# Side-chain changes in a minibinder against an MmcQ/YjbR family protein

The surface this binder covers is made of strands, the loops around them and a small piece of helix, with a mix of aromatic, small and basic side chains. It belongs to an MmcQ/YjbR family DNA-binding protein from Actinomycetes, and the binder is a helical minibinder of 88 residues. However plausible they look, all structures and binding effects here are computed, not measured.

Target sequence: MARSRKARESDIDEVALALPRTTKVPGWAGLPSYQVSRKFFVGYRSPRPDALDAATGERLTDVLVFRVPDEGDKLAFVQGDGPWFTTDHVNGYNAVLLRLAHLGQLTRDELAEVIEDAWRSQAPKTVVRRWEDERPS

Starting binder: SREEAREALAEMSRAFFSDLMDAQILNPGGVSPSAIERAFRALVRRFAESQGISYAEAEEEVKESLIEELEKNGLEDDLEARIRRFLQ

This is the structural model for those sequences.
Amino acid sequence: MARSRKARESDIDEVALALPRTTKVPGWAGLPSYQVSRKFFVGYRSPRPDALDAATGERLTDVLVFRVPDEGDKLAFVQGDGPWFTTDHVNGYNAVLLRLAHLGQLTRDELAEVIEDAWRSQAPKTVVRRWEDERPS
Amino acid sequence: SREEAREALAEMSRAFFSDLMDAQILNPGGVSPSAIERAFRALVRRFAESQGISYAEAEEEVKESLIEELEKNGLEDDLEARIRRFLQ
């Protein structure tokens, strides 16, 4: 019996690299990022001045970046009940942020869906269509 | 000291790449060559001012530091190629 457990960090690499034409490349400060046909969709962000710990004022060190298809999807993420957020610097762009410390608030299947949607938003349409036709339902 | 200057430059170089990575990811068309040039010139001016040296002297040291950091950490393929072309 399959059950959707809490997501964990190793799921990111596993889910992303199972997607067609996806490669793992260095991104911010050499941290892992994932691209499909040279287009970024998920990655690890280095500590940046816009993403601060509210209690300490220090830069967060565990921020992930996920592309989203459009502003409507972004709003759904950040206004929902989940751990998704944005910053003033990231507002107006089709990306949402998540802390690794909060990753376990998602199930593995929820994380997989977000990663797959990020990939779908950047992948060539023919690649997406073929992948979706071949998926189990 | 000389070592303090090198470490400060390495930190400035890492910030340069992080700024450009943010710009690459957040902008629909990615980062432009002119944006790279502006960021580079700003970095050179900052370093020259901090060390009391000429722009030409600072430029040489900044280029070397950027190449070192790029080789150490790598970067997204398209952005890396544009930066390497600029630095040649």

Each variant is made from, and compared with, the best design so far, which I call the parent.

## D77L

The D77L mutant should bind the target about as well as the parent does. Binder Asp77, in helix 4, only grazes target Val25 and Gln35, and leucine finds no lasting contact there. With little apparently at stake at this position, the parent stays.

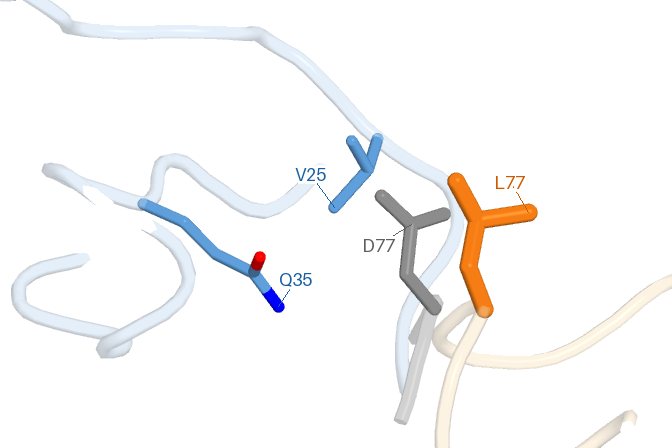
D77L, with the old side chain in gray, the new one in orange, and target Val25 and Gln35 in blue. The close-ups each come from a single predicted structure, whose polar contacts are dashed; the description keeps to bonds found in a majority of the models.

## N27G

The predicted effect of N27G is favorable for binding. Binder Asn27, in the loop after helix 1, brushes target Tyr93, and glycine is similarly peripheral to target Arg67 and Tyr93. The gains lie elsewhere: binder Glu11 forms a salt bridge with target Arg59, while binder Asp22 and Leu26 settle against target Tyr93 and Trp28, respectively. A backbone hydrogen bond between binder Glu76 and target Pro26 is lost.

Glycine allows backbone angles that most residues resist, which may let helix 1 seat better. N27G is carried forward.

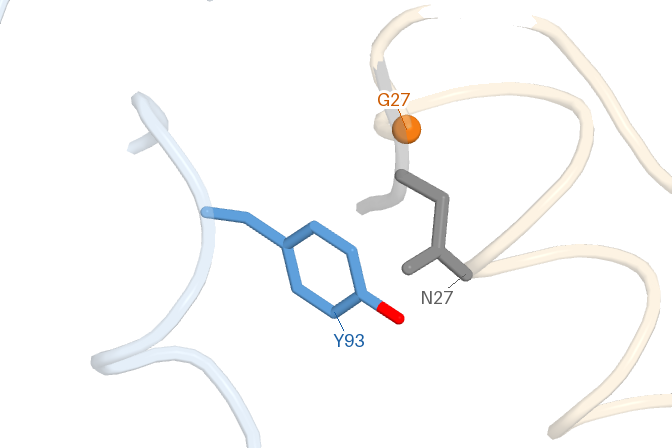
N27G beside target Tyr93.

## L26G

Against the parent, L26G likely loses on binding by a wide margin. Binder Leu26, at the end of helix 1, nestles among target Trp28, Phe40, Val65, Tyr93 and Ala95, and its backbone hydrogen-bonds to target Arg67. With glycine, the binder cannot be placed reliably. Removing the side chain presumably leaves this hydrophobic pocket empty.

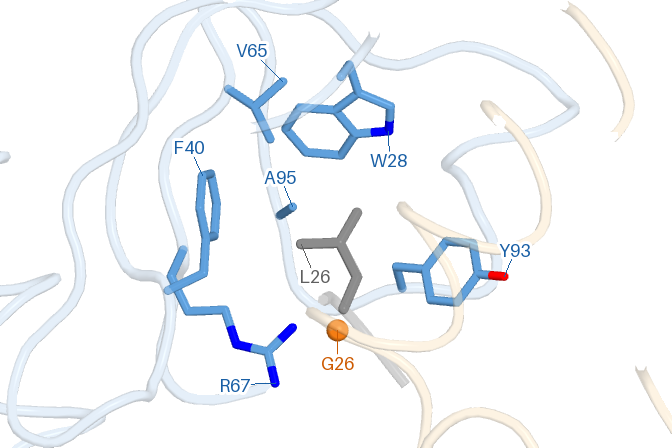
L26G laid onto the parent's pose, with target Trp28, Phe40, Val65, Arg67, Tyr93 and Ala95.

## L26D

L26D is predicted to weaken binding severely. No trustworthy bound arrangement emerges, so there are no new contacts to inspect. Aspartate branches as leucine does, but putting it in the same nonpolar pocket would mean stripping water from a charged group, which is probably too costly.

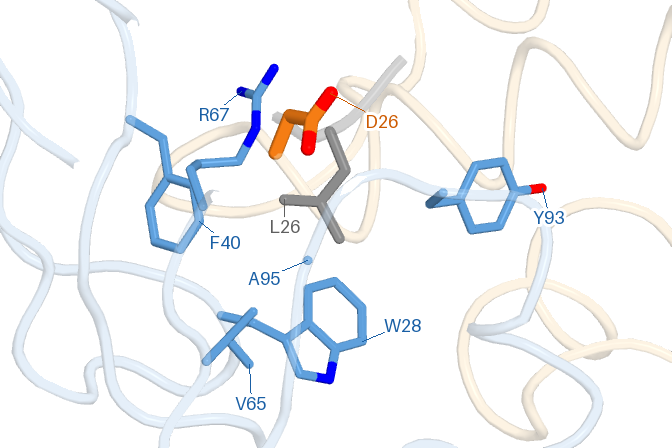
L26D among target Trp28, Phe40, Val65, Tyr93 and Ala95.

## A15D

Given A15D, the expectation is greatly improved binding. Binder Ala15, in helix 1, has no consistent partner, whereas aspartate rests against target Pro49 and forms a salt bridge with target Arg59. Binder Glu11, a helical turn away, now also lies against that arginine. The two acids appear to hold the basic side chain between them. A15D joins N27G in the parent.

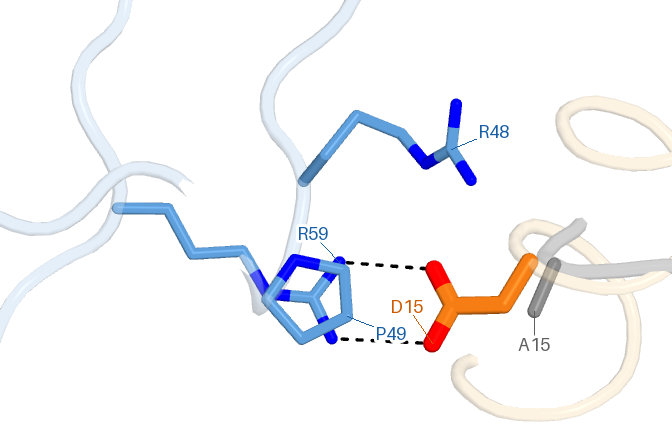
A15D with target Arg48, Pro49 and Arg59.

## D15S

Compared with the new parent, the D15S variant is judged far worse in predicted binding. Serine keeps neither the salt bridge to target Arg59 nor the contact with target Pro49. Binder Glu11 also stops leaning on Arg59, and binder Ser18 loses its hydrogen bond to target Ser46. Being small and polar seems insufficient here, which points to the charge.

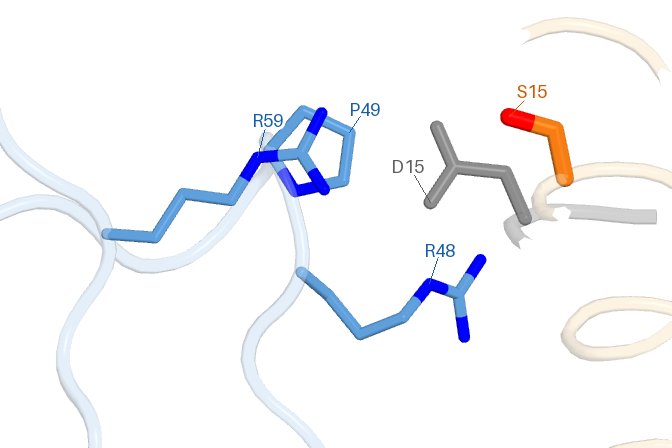
D15S near target Arg48, Pro49 and Arg59.

## L26E

The L26E mutant should bind the target much less avidly than the parent. The parent's leucine touches target Trp28, Phe40, Tyr93 and Ala95, while the glutamate variant has no dependable docking position. One more methylene than aspartate apparently does not make a carboxylate acceptable in this pocket, even with target Arg67 nearby.

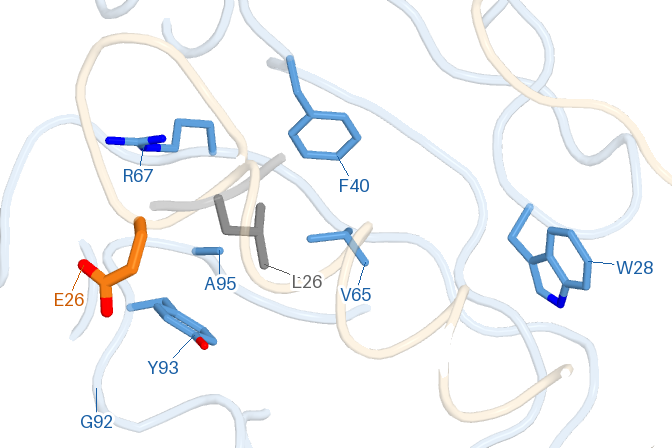
L26E with target residues including Trp28, Phe40, Arg67 and Tyr93.

## S18N

For S18N, the computed effect on binding is unfavorable. Binder Ser18, in helix 1, hydrogen-bonds to target Ser46 and lies against target Arg48. Asparagine instead bonds to target Arg67, with the binder in a different pose. The larger side chain may not fit where serine sits.

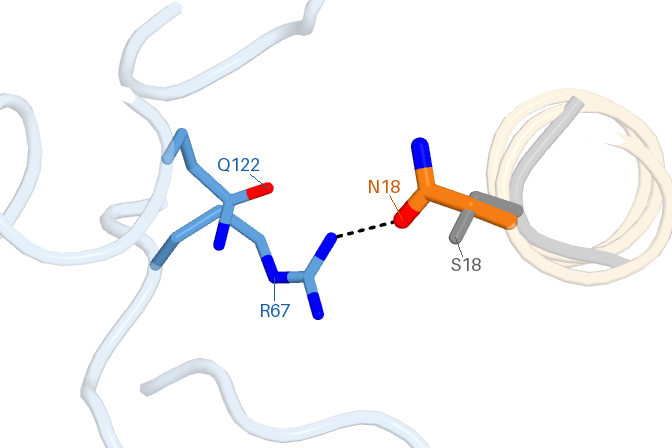
S18N with target Arg67 and Gln122, the parent laid onto the new pose.

## L26I

Set against the parent, L26I likely loses on binding. Isoleucine keeps leucine's contacts with target Trp28, Phe40, Tyr93 and Ala95, retains the backbone hydrogen bond to target Arg67, and adds packing against that arginine. However, binder Asp22 loses its salt bridge to target Arg45. Branching closer to the backbone may nudge the helix enough to disturb that pair.

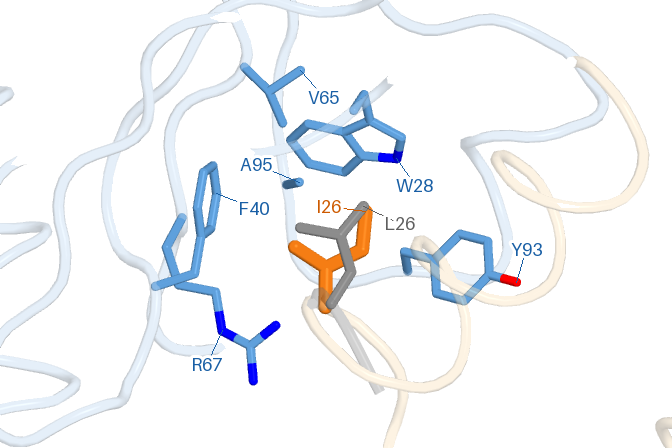
L26I surrounded by target Trp28, Phe40, Val65, Arg67, Tyr93 and Ala95.

## L26Q

L26Q sharply weakens modelled binding. Of leucine's partners, glutamine keeps only target Tyr93. Other contacts shuffle: binder Arg14 and Phe17 meet target Trp28, while binder Asp22 lets go of target Trp28 and Tyr93. Since glutamine is neutral, the pocket seems to reject polarity even without a charge.

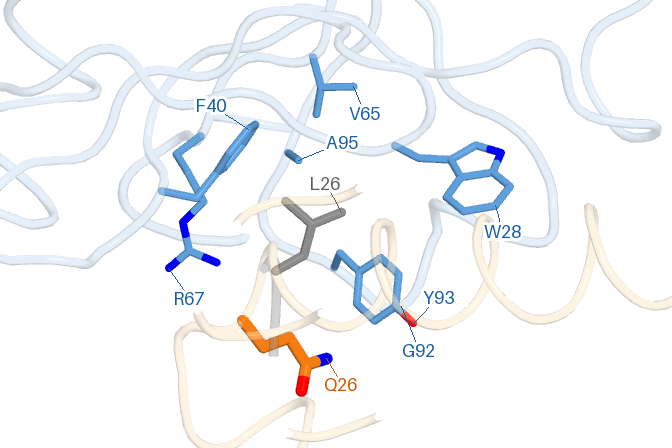
L26Q shown with target Trp28, Phe40, Val65, Gly92 and Tyr93.

## D22W

With D22W, binding is expected to be greatly diminished. Binder Asp22, in helix 1, forms salt bridges with target Arg45 and Arg48, hydrogen-bonds to target Trp28 and His89, and sits against target Trp28 and Tyr93. The tryptophan variant yields no credible complex. A bulky indole cannot replace those ion pairs and probably crowds the site too.

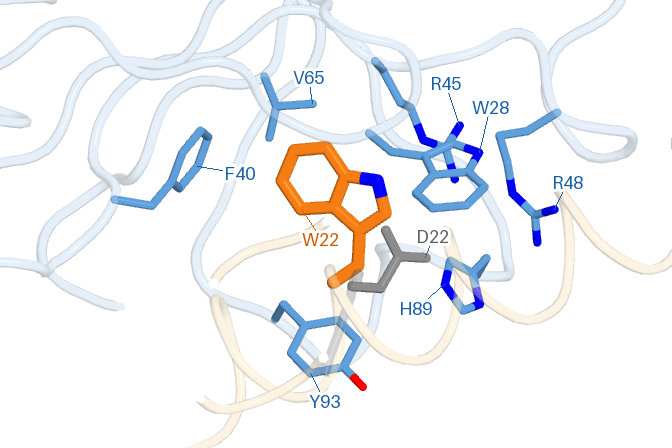
D22W amid target Trp28, Arg45, Arg48, His89 and Tyr93.

## L26A

Weighed against the parent, the L26A variant comes out far worse in computed binding. Within the pocket alanine reaches only target Tyr93, and its backbone bonds to target Asn94 instead of Arg67. Target Trp28 trades contacts with binder Asp22 and Ile25 for ones with binder Phe17, Ser18 and Asn73. Alanine is nonpolar and suits a helix, but it looks too short to serve as an anchor.

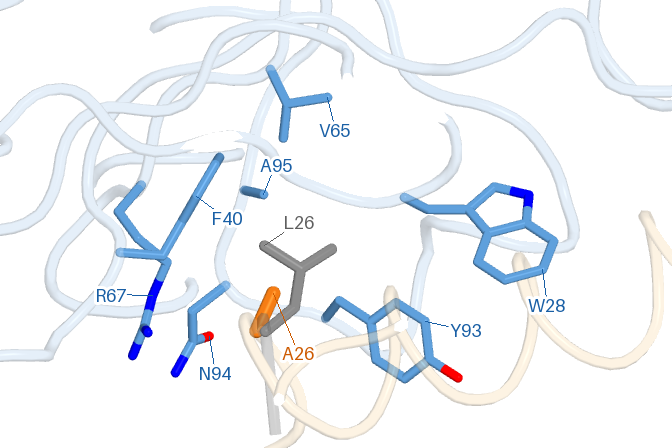
L26A with target Trp28, Phe40, Arg67, Tyr93 and Asn94.

## D22M

The D22M mutant should bind less avidly than the parent. Methionine lies against target His89 and Tyr93 but gives up aspartate's salt bridges and hydrogen bonds. Binder Leu26 also loses touch with target Trp28, although binder Asp15 gains contacts with target Arg48. A flexible chain seems easier to accommodate than tryptophan, yet it offers the arginines no countercharge.

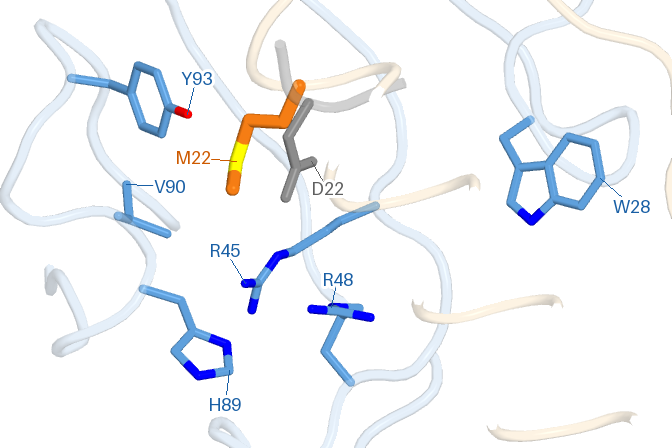
D22M next to target Trp28, Arg45, Arg48, His89 and Tyr93.

## D15W

The predicted effect of D15W is strongly unfavorable for binding. Tryptophan spreads over target Pro49, Asp50 and His89, but the salt bridge to target Arg59 goes, as does the packing of binder Glu11 against it. Alanine, serine and tryptophan all fall well short of aspartate, suggesting that added surface cannot stand in for the charge.

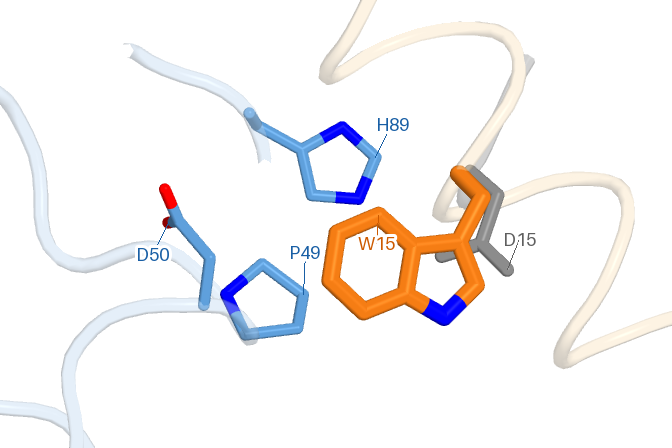
D15W with target Pro49, Asp50 and His89, the parent laid onto the new pose.

## M21Y

Against the parent, M21Y likely wins on binding. In helix 1, tyrosine covers target Gly27 and Trp28 just as methionine does. Around it, binder Arg14 and Phe17 close in on Trp28, and binder Asp15 gains a backbone hydrogen bond to target Arg48. In exchange, binder Ser18 loses its bond to target Ser46, and binder Asp22 loses its hydrogen bond to Trp28 and salt bridge to Arg48.

A flat aromatic ring may fit this surface well enough to outweigh those losses. M21Y is carried forward.

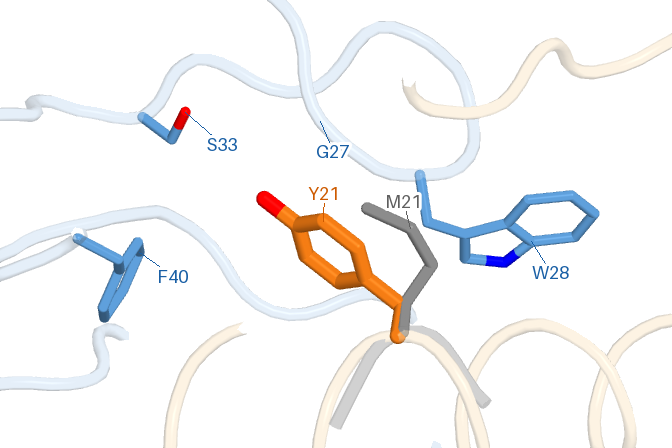
M21Y beside target Gly27, Trp28, Ser33 and Phe40.

## N73R

N73R is predicted to weaken binding. Binder Asn73, in helix 3, rests on target Trp28 and Ala29. Arginine keeps the Trp28 contact and hydrogen-bonds to the backbone of target Gly27 and Trp28. Binder Asp22 regains its salt bridge to target Arg48, but binder Arg14 and Ser18 no longer lie against Trp28. The long side chain may make its bonds at the expense of helix 1 packing.

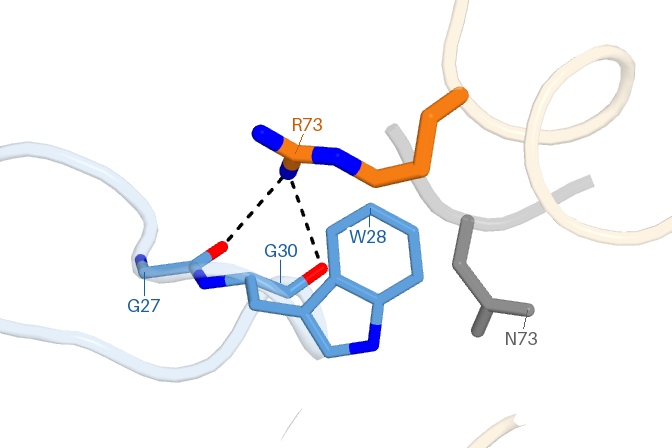
N73R with target Gly27, Trp28 and Gly30, the parent laid onto the new pose.

## N73F

Given N73F, diminished binding is expected. Phenylalanine touches target Ala29 but not Trp28. Binder Arg14 again comes off Trp28, and binder Asp15 loses its salt bridge and backbone bond to target Arg48, although binder Ser18 and Asp22 recover polar contacts. Together with N73R, this suggests limited room for a large residue.

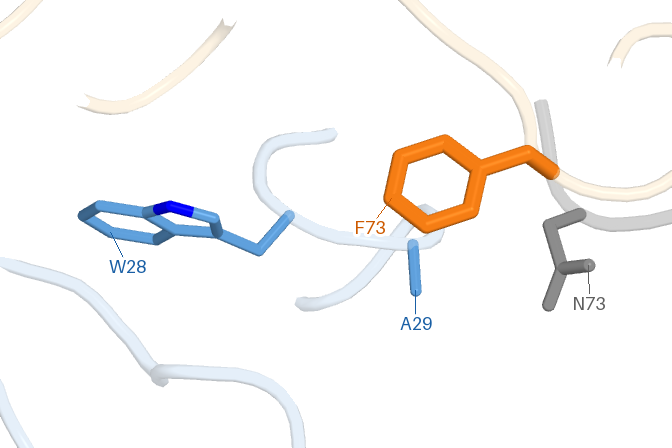
N73F next to target Trp28 and Ala29.

## S18D

Compared with the parent, the S18D variant is judged worse in predicted binding. Binder Ser18 here touches target Trp28 and Arg48 and hydrogen-bonds to the latter. Aspartate touches both, forms a salt bridge with Arg48, and hydrogen-bonds to target Trp28 and Ser46, while binder Asp15 loses its backbone bond to Arg48.

These contacts do not readily explain the result. One possibility is repulsion from binder Asp15, Asp19 and Asp22, all close by.

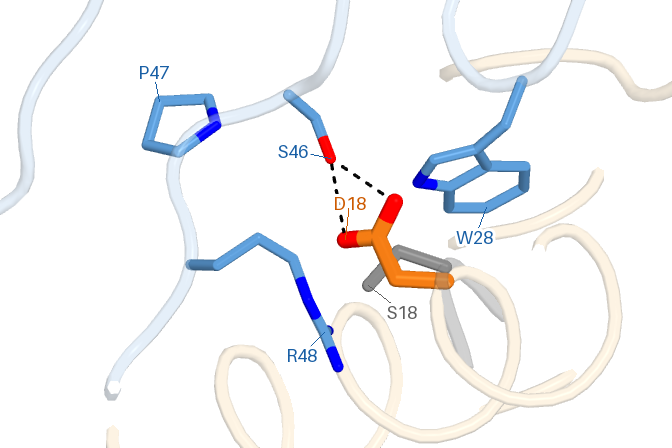
S18D with target Trp28, Ser46, Pro47 and Arg48.

## The resulting design

The best design overall is N27G+A15D+M21Y. It is predicted to bind far better than the starting binder, and its interface is modelled with confidence.

Final sequence: SREEAREALAEMSRDFFSDLYDAQILGPGGVSPSAIERAFRALVRRFAESQGISYAEAEEEVKESLIEELEKNGLEDDLEARIRRFLQ

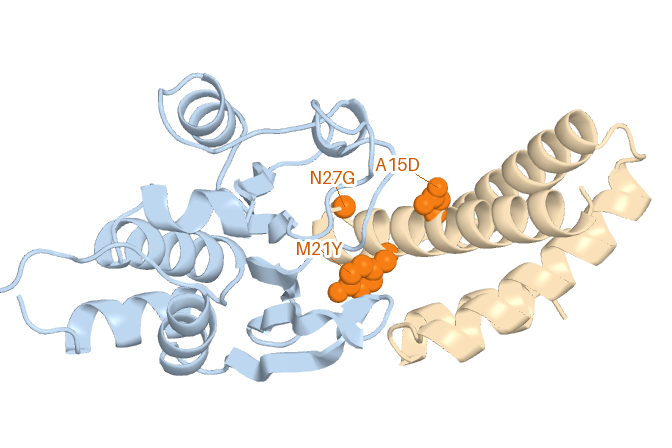
The whole final complex, with the target in pale blue, the binder in pale orange and the changes N27G+A15D+M21Y as orange spheres.

## What this target wants from a binder

The predictions favor an interface carried mainly by helix 1, with a hydrophobic anchor at its end. Binder position 26 does best with leucine, which in the final design meets target Phe40, Val65, Arg67, Tyr93 and Ala95. Isoleucine falls short, and the small, polar and acidic replacements do far worse. Next door, glycine is preferred to asparagine at binder position 27.

Facing the target's arginines, the predictions favor well-placed acids. Binder Asp15 pairs with target Arg48 and Arg59, and binder Asp22 with target Arg45, and every uncharged alternative tried at either position ranks lower. Binder Glu11 and Asp19 add salt bridges, though no variant tests them.

Around target Trp28, the favored binder residues are tyrosine at 21, serine at 18 and asparagine at 73. The choices to avoid there are asparagine or aspartate at 18 and bulky side chains at 73, even when they bring new hydrogen bonds.